# Designing a minibinder against trafficking protein particle complex subunit 6B

The site on trafficking protein particle complex subunit 6B mixes nonpolar side chains with many lysines and arginines. A binder must shield the oily groups from water without stranding the charges beside them.

Target sequence: ENGRCTTKLESMGFRVGQGLIERFTKDTARFKDELDIMKFICKDFWTTVFKKQIDNLRTNHQGIYVLQDNKFRLLTQMSAGKQYLEHAPKYLAFTCGLIRGGLSNLGIKSIVTAEVSSMPACKFQVMIQKM

Starting binder, 63 residues: LKLSKKMREFILWLEYLVEYAEEGFEEKLGFPPPPADDEPSTLIVYDENGNIIHKFINGEEVQ

In silico complex, binder last:
Amino acid sequence: ENGRCTTKLESMGFRVGQGLIERFTKDTARFKDELDIMKFICKDFWTTVFKKQIDNLRTNHQGIYVLQDNKFRLLTQMSAGKQYLEHAPKYLAFTCGLIRGGLSNLGIKSIVTAEVSSMPACKFQVMIQKM
Amino acid sequence: LKLSKKMREFILWLEYLVEYAEEGFEEKLGFPPPPADDEPSTLIVYDENGNIIHKFINGEEVQ
């Protein structure tokens, strides 16, 4: 039930992310490397969708990235409890899809997961697939 | 479900983006500007040891 709903929302986010990146690359110069792409995701891409930047980007320089949003826009107006439990997984799934879809449009396979750190803060882990 | 006005406007923006993607990006209009004003924002990039390797203010790298 919830698994099916979040899968559909992730797929919807994927398509949106693909389209947004396609539009950005029409006007944007080439990216230098993987970190450059991830910085773009944290800056321009995030701002377009959420009207703010990611606050912290962490990397192990080997294909793992953690994007930390300290005041995630989709969570900021929720009351704790019922609204959070009902809606947060949906918003996180959509957002994971956005990231995965944007990267896919650039030819990068990834696995994207998310968690709430301390409401409304959340983290998105991106694992780049090298194959 | 009771949502704030800002959240409702943001959800409408997301619905626009979904329709934009579903229409196959045939529109040539520039993206409408976000409904809210830009705020100063900072992005800090860290390595796995916790060292800062990049810092951006409003999209521009500093230092």
């Amino acid at each position: 039930e919830n698994g099916r709903c979040t899968t559909k929302l992730e797929s919807m986010g994927f398509r949106v992310g693909q389209g947004l990146i396609e539009r950005f690359t029409k006007d944007t110069a080439r990216f230098k490397d993987e970190l450059d792409i991830m910085k773009f995701i944290c800056k321009d891409f995030w701002t377009t969708v959420f009207k703010k930047q990611i606050d912290n980007l962490r990397t192990n320089h080997q294909g793992i990235y953690v994007l930390q949003d300290n005041k995630f826009r989709l969570l900021t107006q929720m009351s704790a409890g019922k609204q959070y439990l009902e809606h947060a997984p949906k918003y996180l799934a959509f957002t994971c899809g956005l990231i995965r879809g944007g990267l896919s449009n650039l030819g990068i396979k990834s696995i994207v997961t998310a968690e709430v750190s301390s409401m409304p803060a959340c983290k998105f882990q991106v694992m780049i697939q090298k194959m | 479900l009771k949502l704030s006005k800002k959240m409702r406007e943001f959800i409408l923006w997301l619905e626009y983006l979904v329709e934009y993607a579903e229409e196959g990006f045939e529109e040539k209009l520039g993206f409408p500007p976000p409904p809210a004003d830009d705020e100063p924002s900072t992005l800090i990039v860290y390595d796995e040891n916790g060292n800062i390797i990049h810092k951006f203010i409003n999209g521009e790298e500093v230092q």

All structures and outcomes described here are model predictions, and none is an experimental measurement. Each mutant is made from and compared with the baseline, the best design so far. Residues belong to the binder unless marked as the target's.

## 1. A21G

A21 lies in a loop after the first helix. Its contacts are unknown because the starting design cannot be placed reliably on the target. Following A21G, the complex shows greatly improved predicted binding, and the mutant becomes the baseline. G21 only grazes target R23, so contacts do not explain the gain. Glycine may permit a backbone turn that alanine resists.

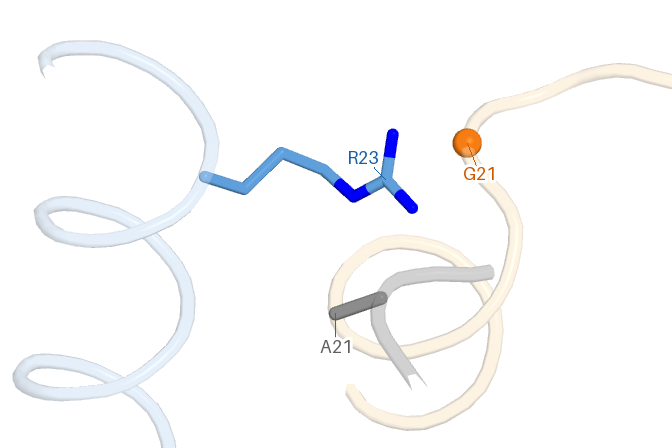
A21G near target R23, with the old binder laid onto the new pose, the old side chain gray, the new residue orange and target residues blue. These views use one predicted model apiece and draw its polar contacts as dashes; the text goes by what most predictions agree on, which may be fewer bonds.

## 2. P34S

Loop residue P34 lightly touches target K51 and R73. In this binder, P34S sharply reduces predicted binding, so proline stays. Serine finds no lasting partner, and the backbone hydrogen bonds from P35 to target R73 and from S41 to target Q53 disappear. Proline's rigid ring probably holds the loop in a useful shape.

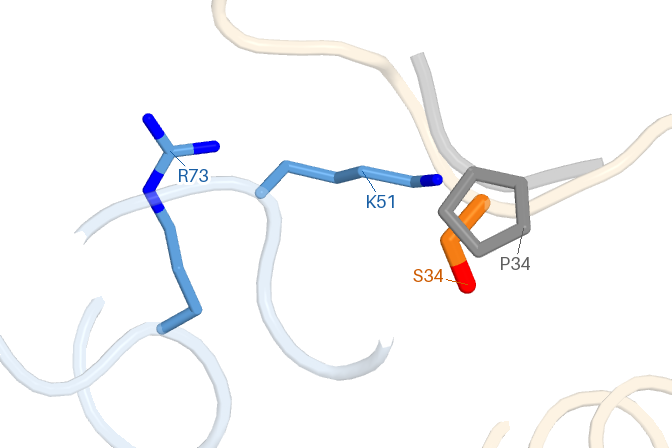
P34S beside target K51 and R73.

## 3. F10S and E22R

F10, on the first helix, packs against target V49, F50, L74 and F94, while loop residue E22 forms a salt bridge with target K51. Assuming the binder acquires F10S and E22R, the complex is expected to be far less stable, and neither is kept. The mutant has no reliable placement. An emptied hydrophobic pocket and a reversed charge are both plausible causes, which this pair cannot separate.

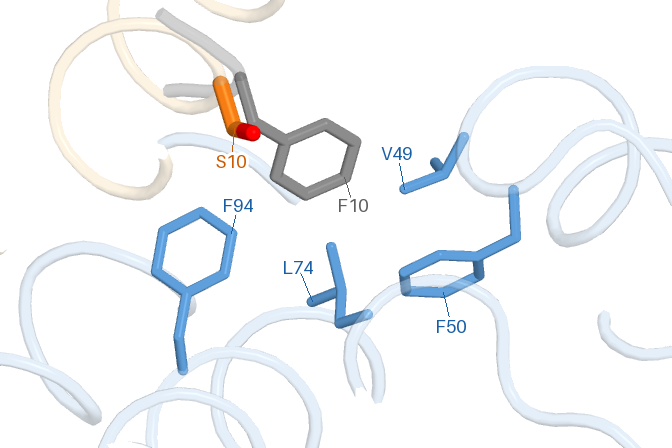
F10S among target V49, F50, L74 and F94.

## 4. F56N

F56, on the second strand, rests against target K39 and K43. Following F56N, the modelled complex shows impaired binding, and the baseline stands. Asparagine holds no steady contact, and S41 loses its hydrogen bonds with target Q53. A small amide probably cannot cover the lysines' hydrocarbon stems as the ring does.

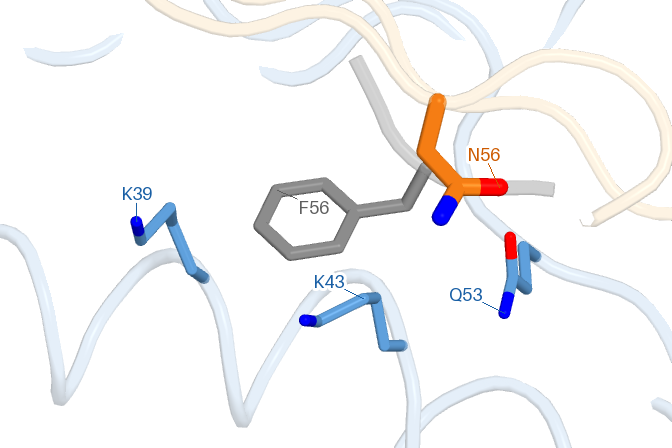
F56N with target K39, K43 and Q53.

## 5. E15F

E15, on the first helix, brushes target V16. In this binder, E15F does not appreciably alter predicted binding and is not adopted. F15 and V18 now both pack against target V16, while K6 leaves target Q77. Extra hydrophobic contact here appears to bring little net benefit.

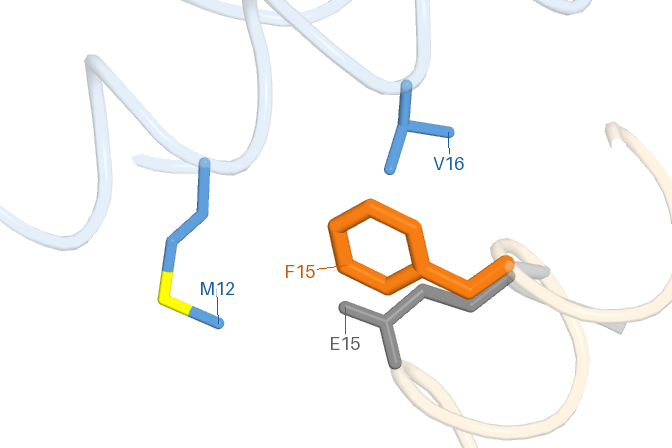
E15F near target M12 and V16.

## 6. E22V

E22V removes the loop carboxylate that pairs with target K51. With this mutation, the complex is predicted to be much less stable, so glutamate stays. Valine makes no persistent contact, and the backbones of S41 and G59 lose hydrogen bonds to target Q53. The salt bridge likely helps position the binder, and its loss may also have contributed in mutant 3.

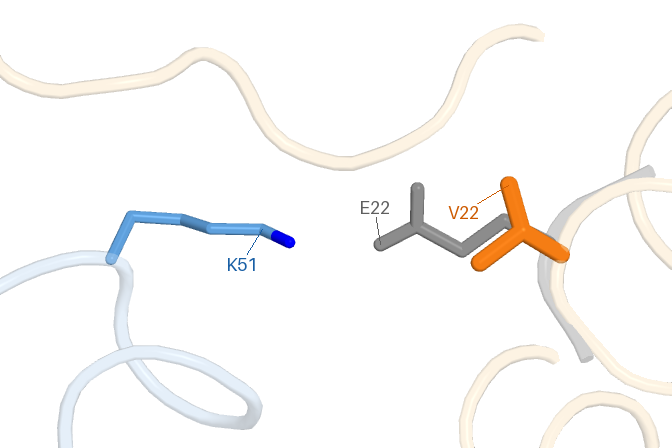
E22V beside target K51.

## 7. V45T

V45, on the first strand, packs against target L57. Following V45T, computed binding is impaired, and valine is retained. Threonine still meets target L57, but W13 separates from target V49 and K51, and S41 loses a hydrogen bond to target Q53. The side chains are similar in shape, so the likely cost is a hydroxyl in nonpolar surroundings.

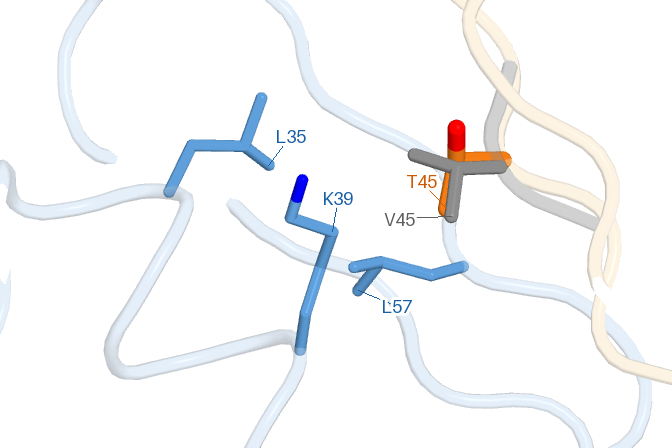
V45T with target L35, K39 and L57.

## 8. D37N

Loop residue D37 makes only glancing contact with target K51. In this binder, D37N boosts predicted binding and joins the baseline. N37 packs against that lysine, although L1 and K6 lose contact with target L9 and Q77, respectively. A neutral amide is easier to strip of water than a carboxylate, which may let it settle closer.

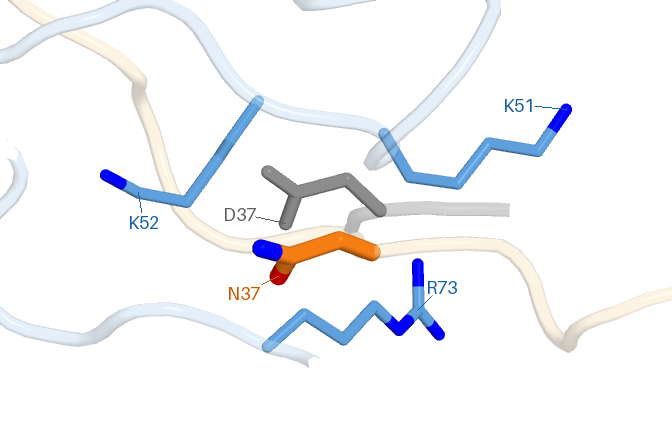
D37N near target K51, K52 and R73.

## 9. Y20Q

Y20, at the end of the first helix, skims target R23. Assuming the binder acquires Y20Q, the modelled complex will be far less stable, so tyrosine stays. Glutamine also skims that arginine, and Y46 gains a hydrogen bond to target N56. These contacts leave the loss unexplained; the ring may support the binder's own fold.

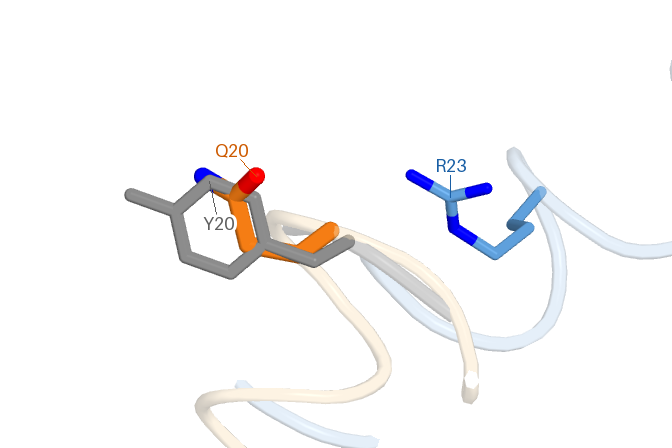
Y20Q beside target R23.

## 10. F10Y

F10Y adds a hydroxyl to the helical ring seated among target V49, F50, L74 and F94. Following this mutation, predicted binding is essentially unchanged, and the baseline keeps phenylalanine. Y10 hydrogen-bonds to the backbone of target V49 and packs against target L74 and M78, while L14 loses target L98. The new bond may roughly offset the altered packing.

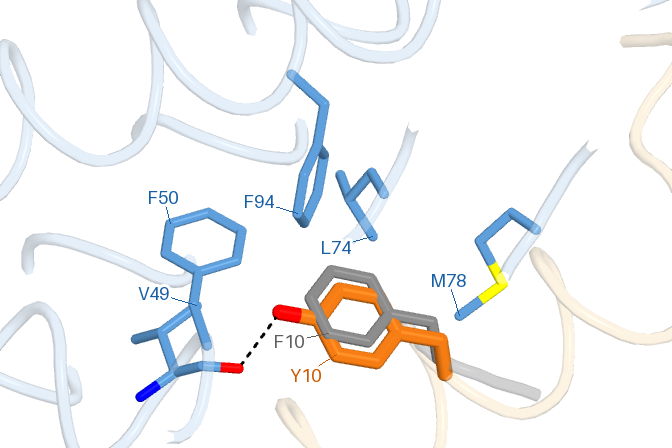
F10Y among target V49, F50, L74, M78 and F94.

## 11. I53S

I53, on the second strand, just reaches target L35 and H61. In this binder, I53S leaves computed binding about the same and is not carried forward. Serine has no regular target partner. Y46 and E48 lose backbone hydrogen bonds with target T59, but new bonds from Y46 to target N56 and from F56 to target Q53 may compensate.

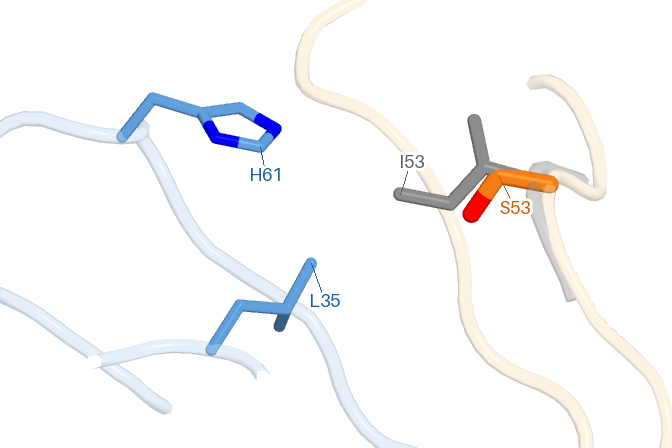
I53S near target L35 and H61.

## 12. L1Y

The N-terminal L1 lies against target C5 and K8. With L1Y, the complex is expected to be less stable, and leucine remains. Tyrosine keeps both contacts and adds target L9, so the contacts do not account for the decline. Touching more residues need not mean fitting better.

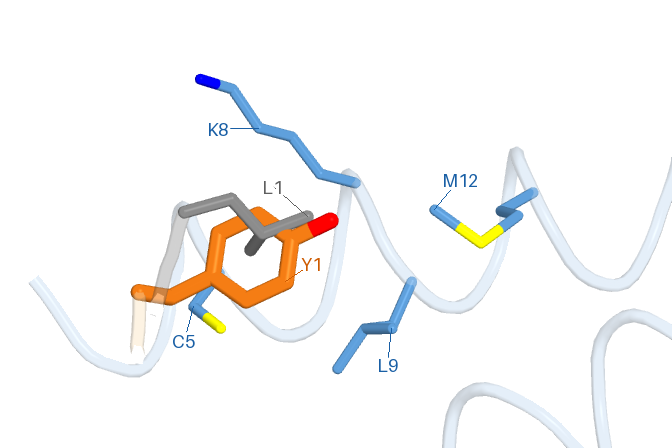
L1Y with target C5, K8, L9 and M12.

## 13. L14K

L14, on the first helix, nestles among target V16, V49, F94 and L98. Following L14K, the complex shows severely impaired predicted binding, and the mutation is dropped. Lysine hydrogen-bonds to the backbone of target T48 and V49 but keeps only the latter of leucine's packing partners. F10 also loses target V49. The new bonds probably cannot repay the lost packing and the burial of a charge.

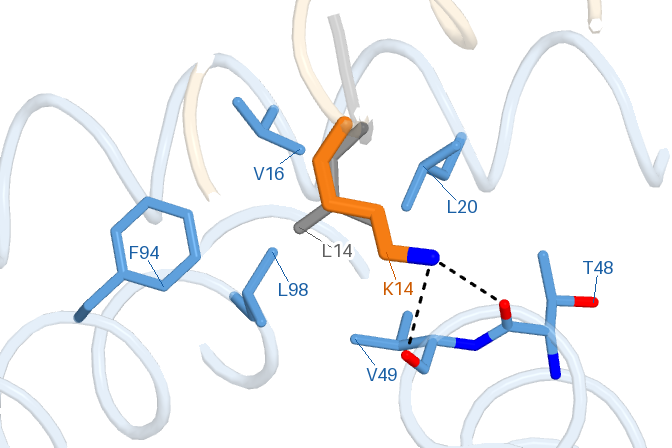
L14K among target V16, L20, T48, V49, F94 and L98.

## 14. M7F and H54A

M7, on the first helix, contacts target Y91 and F94. H54, on the second strand, packs against and hydrogen-bonds to target K39. In this binder, M7F and H54A together boost predicted binding, and both enter the baseline. F7 keeps methionine's partners and adds target L9 and K90, whereas A54 scarcely reaches target K39. L1 regains target L9, and the F56 backbone bonds to target Q53. The ring may fill the hydrophobic surface better, but neither mutation is tested alone.

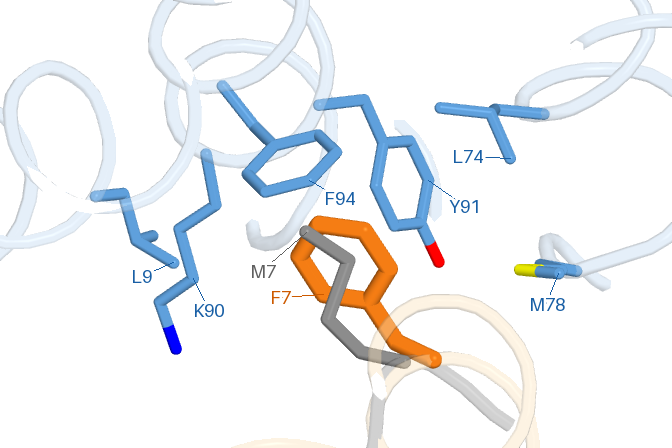
M7F among target L9, L74, M78, K90, Y91 and F94.

## 15. T42H and G59Y

T42, on the first strand, grazes target Q53, I54 and D55, while the backbone of loop residue G59 hydrogen-bonds to target Q53. Assuming the binder acquires T42H and G59Y, the complex is predicted to be about as stable as before, and neither is kept. H42 remains peripheral, Y59 packs against target T47 and Q53, and E39 forms a salt bridge with target K71. These gains may be cancelled as target Q53 loses its packing with S41 and its bonds to F56 and position 59.

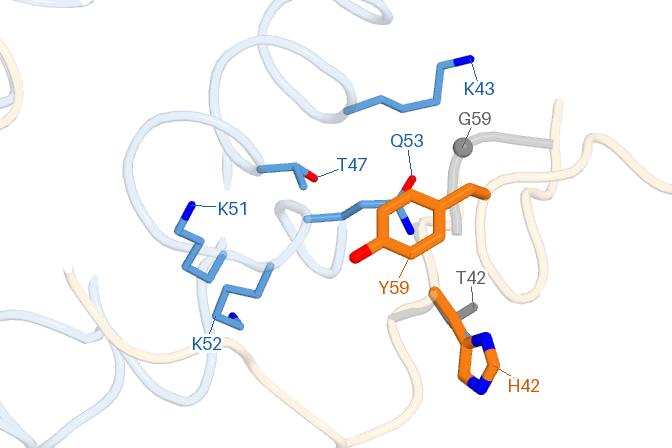
G59Y and T42H with target K43, T47, K51, K52 and Q53.

## 16. F56K

Strand residue F56 covers target K39 and K43, and its backbone bonds to target Q53. Following F56K, modelled binding is greatly impaired, so phenylalanine stays. K56 sits near the like charge of target K43, and L43 loses its packing there, although E61 gains a salt bridge with target K39. As with F56N, losing the ring probably hurts, with repulsion an added penalty.

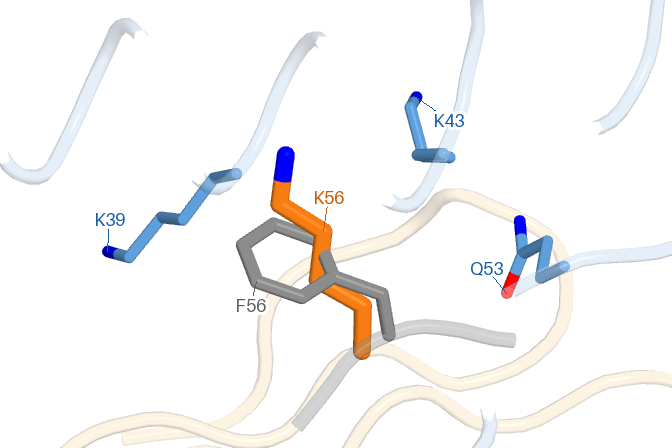
F56K beside target K39, K43 and Q53.

## 17. E19Q

E19, late in the first helix, has marginal contact with target R23. In this binder, E19Q makes little difference to predicted binding, and the baseline stands. The Q19 backbone hydrogen-bonds to that arginine. The negative charge here appears dispensable, perhaps because it forms no salt bridge with the target.

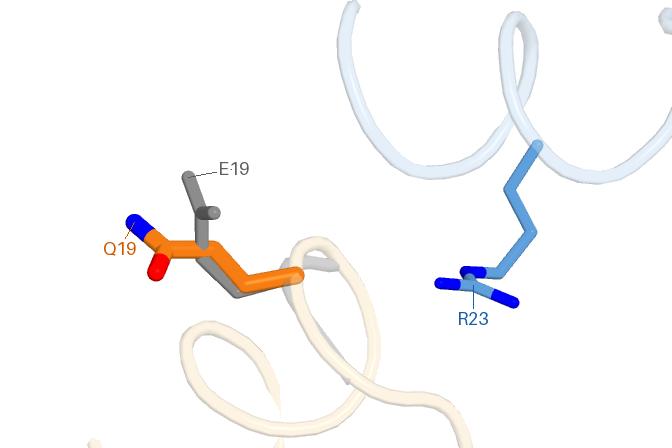
E19Q near target R23.

## 18. D47A and I53Q

Loop residue D47 and strand residue I53 both brush target T59 and H61, and I53 also grazes target L35. Given D47A and I53Q, the complex is expected to be far less stable, and both are discarded. No dependable pose emerges. The tolerance of I53S casts suspicion on D47A, which might disrupt the turn between the strands, but glutamine need not behave like serine.

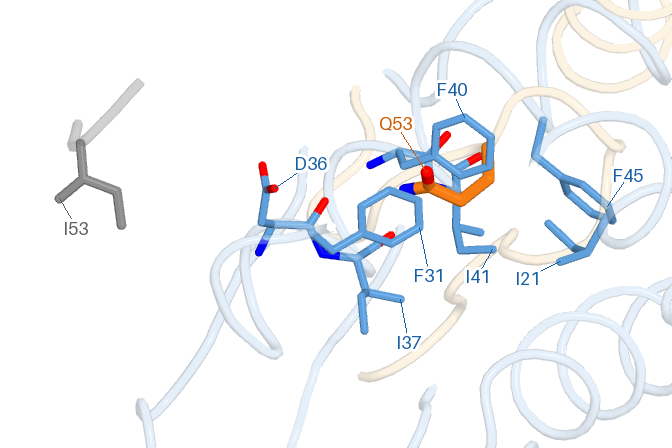
I53Q, with the mutant laid onto the earlier design's pose, shown with target I21, F31, D36, I37, F40, I41 and F45.

## 19. L17Y

L17, on the first helix, packs against target L20, and its backbone hydrogen-bonds to target R23. Following L17Y, the complex shows roughly unchanged predicted binding, so leucine is retained. Tyrosine preserves both interactions and adds packing with target R23 and T48, while W13 loses target V49 and K51. The larger ring seems to trade one set of contacts for another.

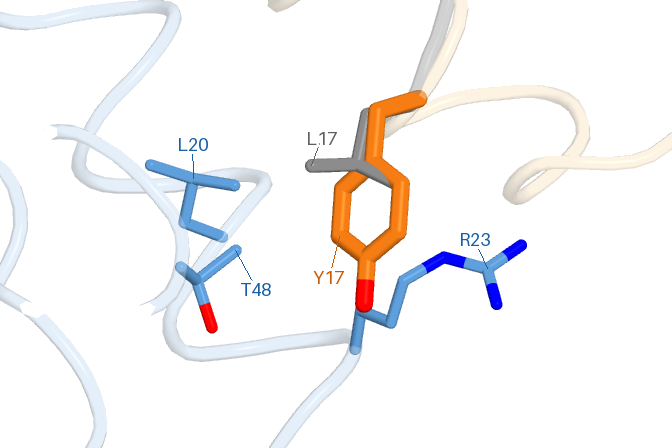
L17Y with target L20, R23 and T48.

## What the target wants from a binder

The best design overall is mutant 14, which carries M7F, A21G, D37N and H54A and is predicted to bind far better than the start.

Final sequence: LKLSKKFREFILWLEYLVEYGEEGFEEKLGFPPPPANDEPSTLIVYDENGNIIAKFINGEEVQ

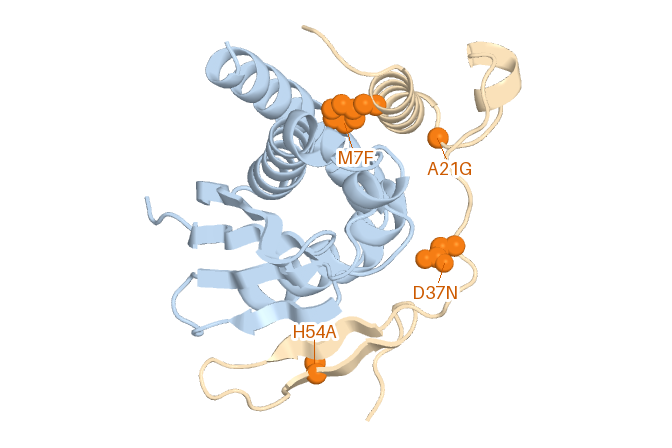
The final complex, with the target pale blue, the binder pale orange and side chains that differ from the start as orange spheres.

The predictions favor a helix with a hydrophobic face, on which F7, F10, I11 and L14 converge on target F94, while L17 and V18 cover target L20. Position 10 accepts phenylalanine or tyrosine, and position 14 prefers nonpolar leucine to lysine. Phenylalanine at 7 is supported only together with alanine at 54.

Beside this helix, I44, Y46 and E48 pair through their backbones with the target strand from D55 to T59, and S41 hydrogen-bonds to target Q53. The favored side chains here are nonpolar: valine at 45 against target L57, and an aromatic ring at 56 across target K39 and K43. Around target K51, the predictions prefer an acid at 22 and a neutral amide at 37. They also favor Y20, G21 and P34, which touch little but may shape the binder.

The changes to avoid, by these predictions, are lysine at 14 or 56, polar replacements at 45 or 56, loss of the acid at 22, tyrosine at 1, and D47A combined with I53Q. Added aromatic bulk at 15 or 17 brings no computed advantage.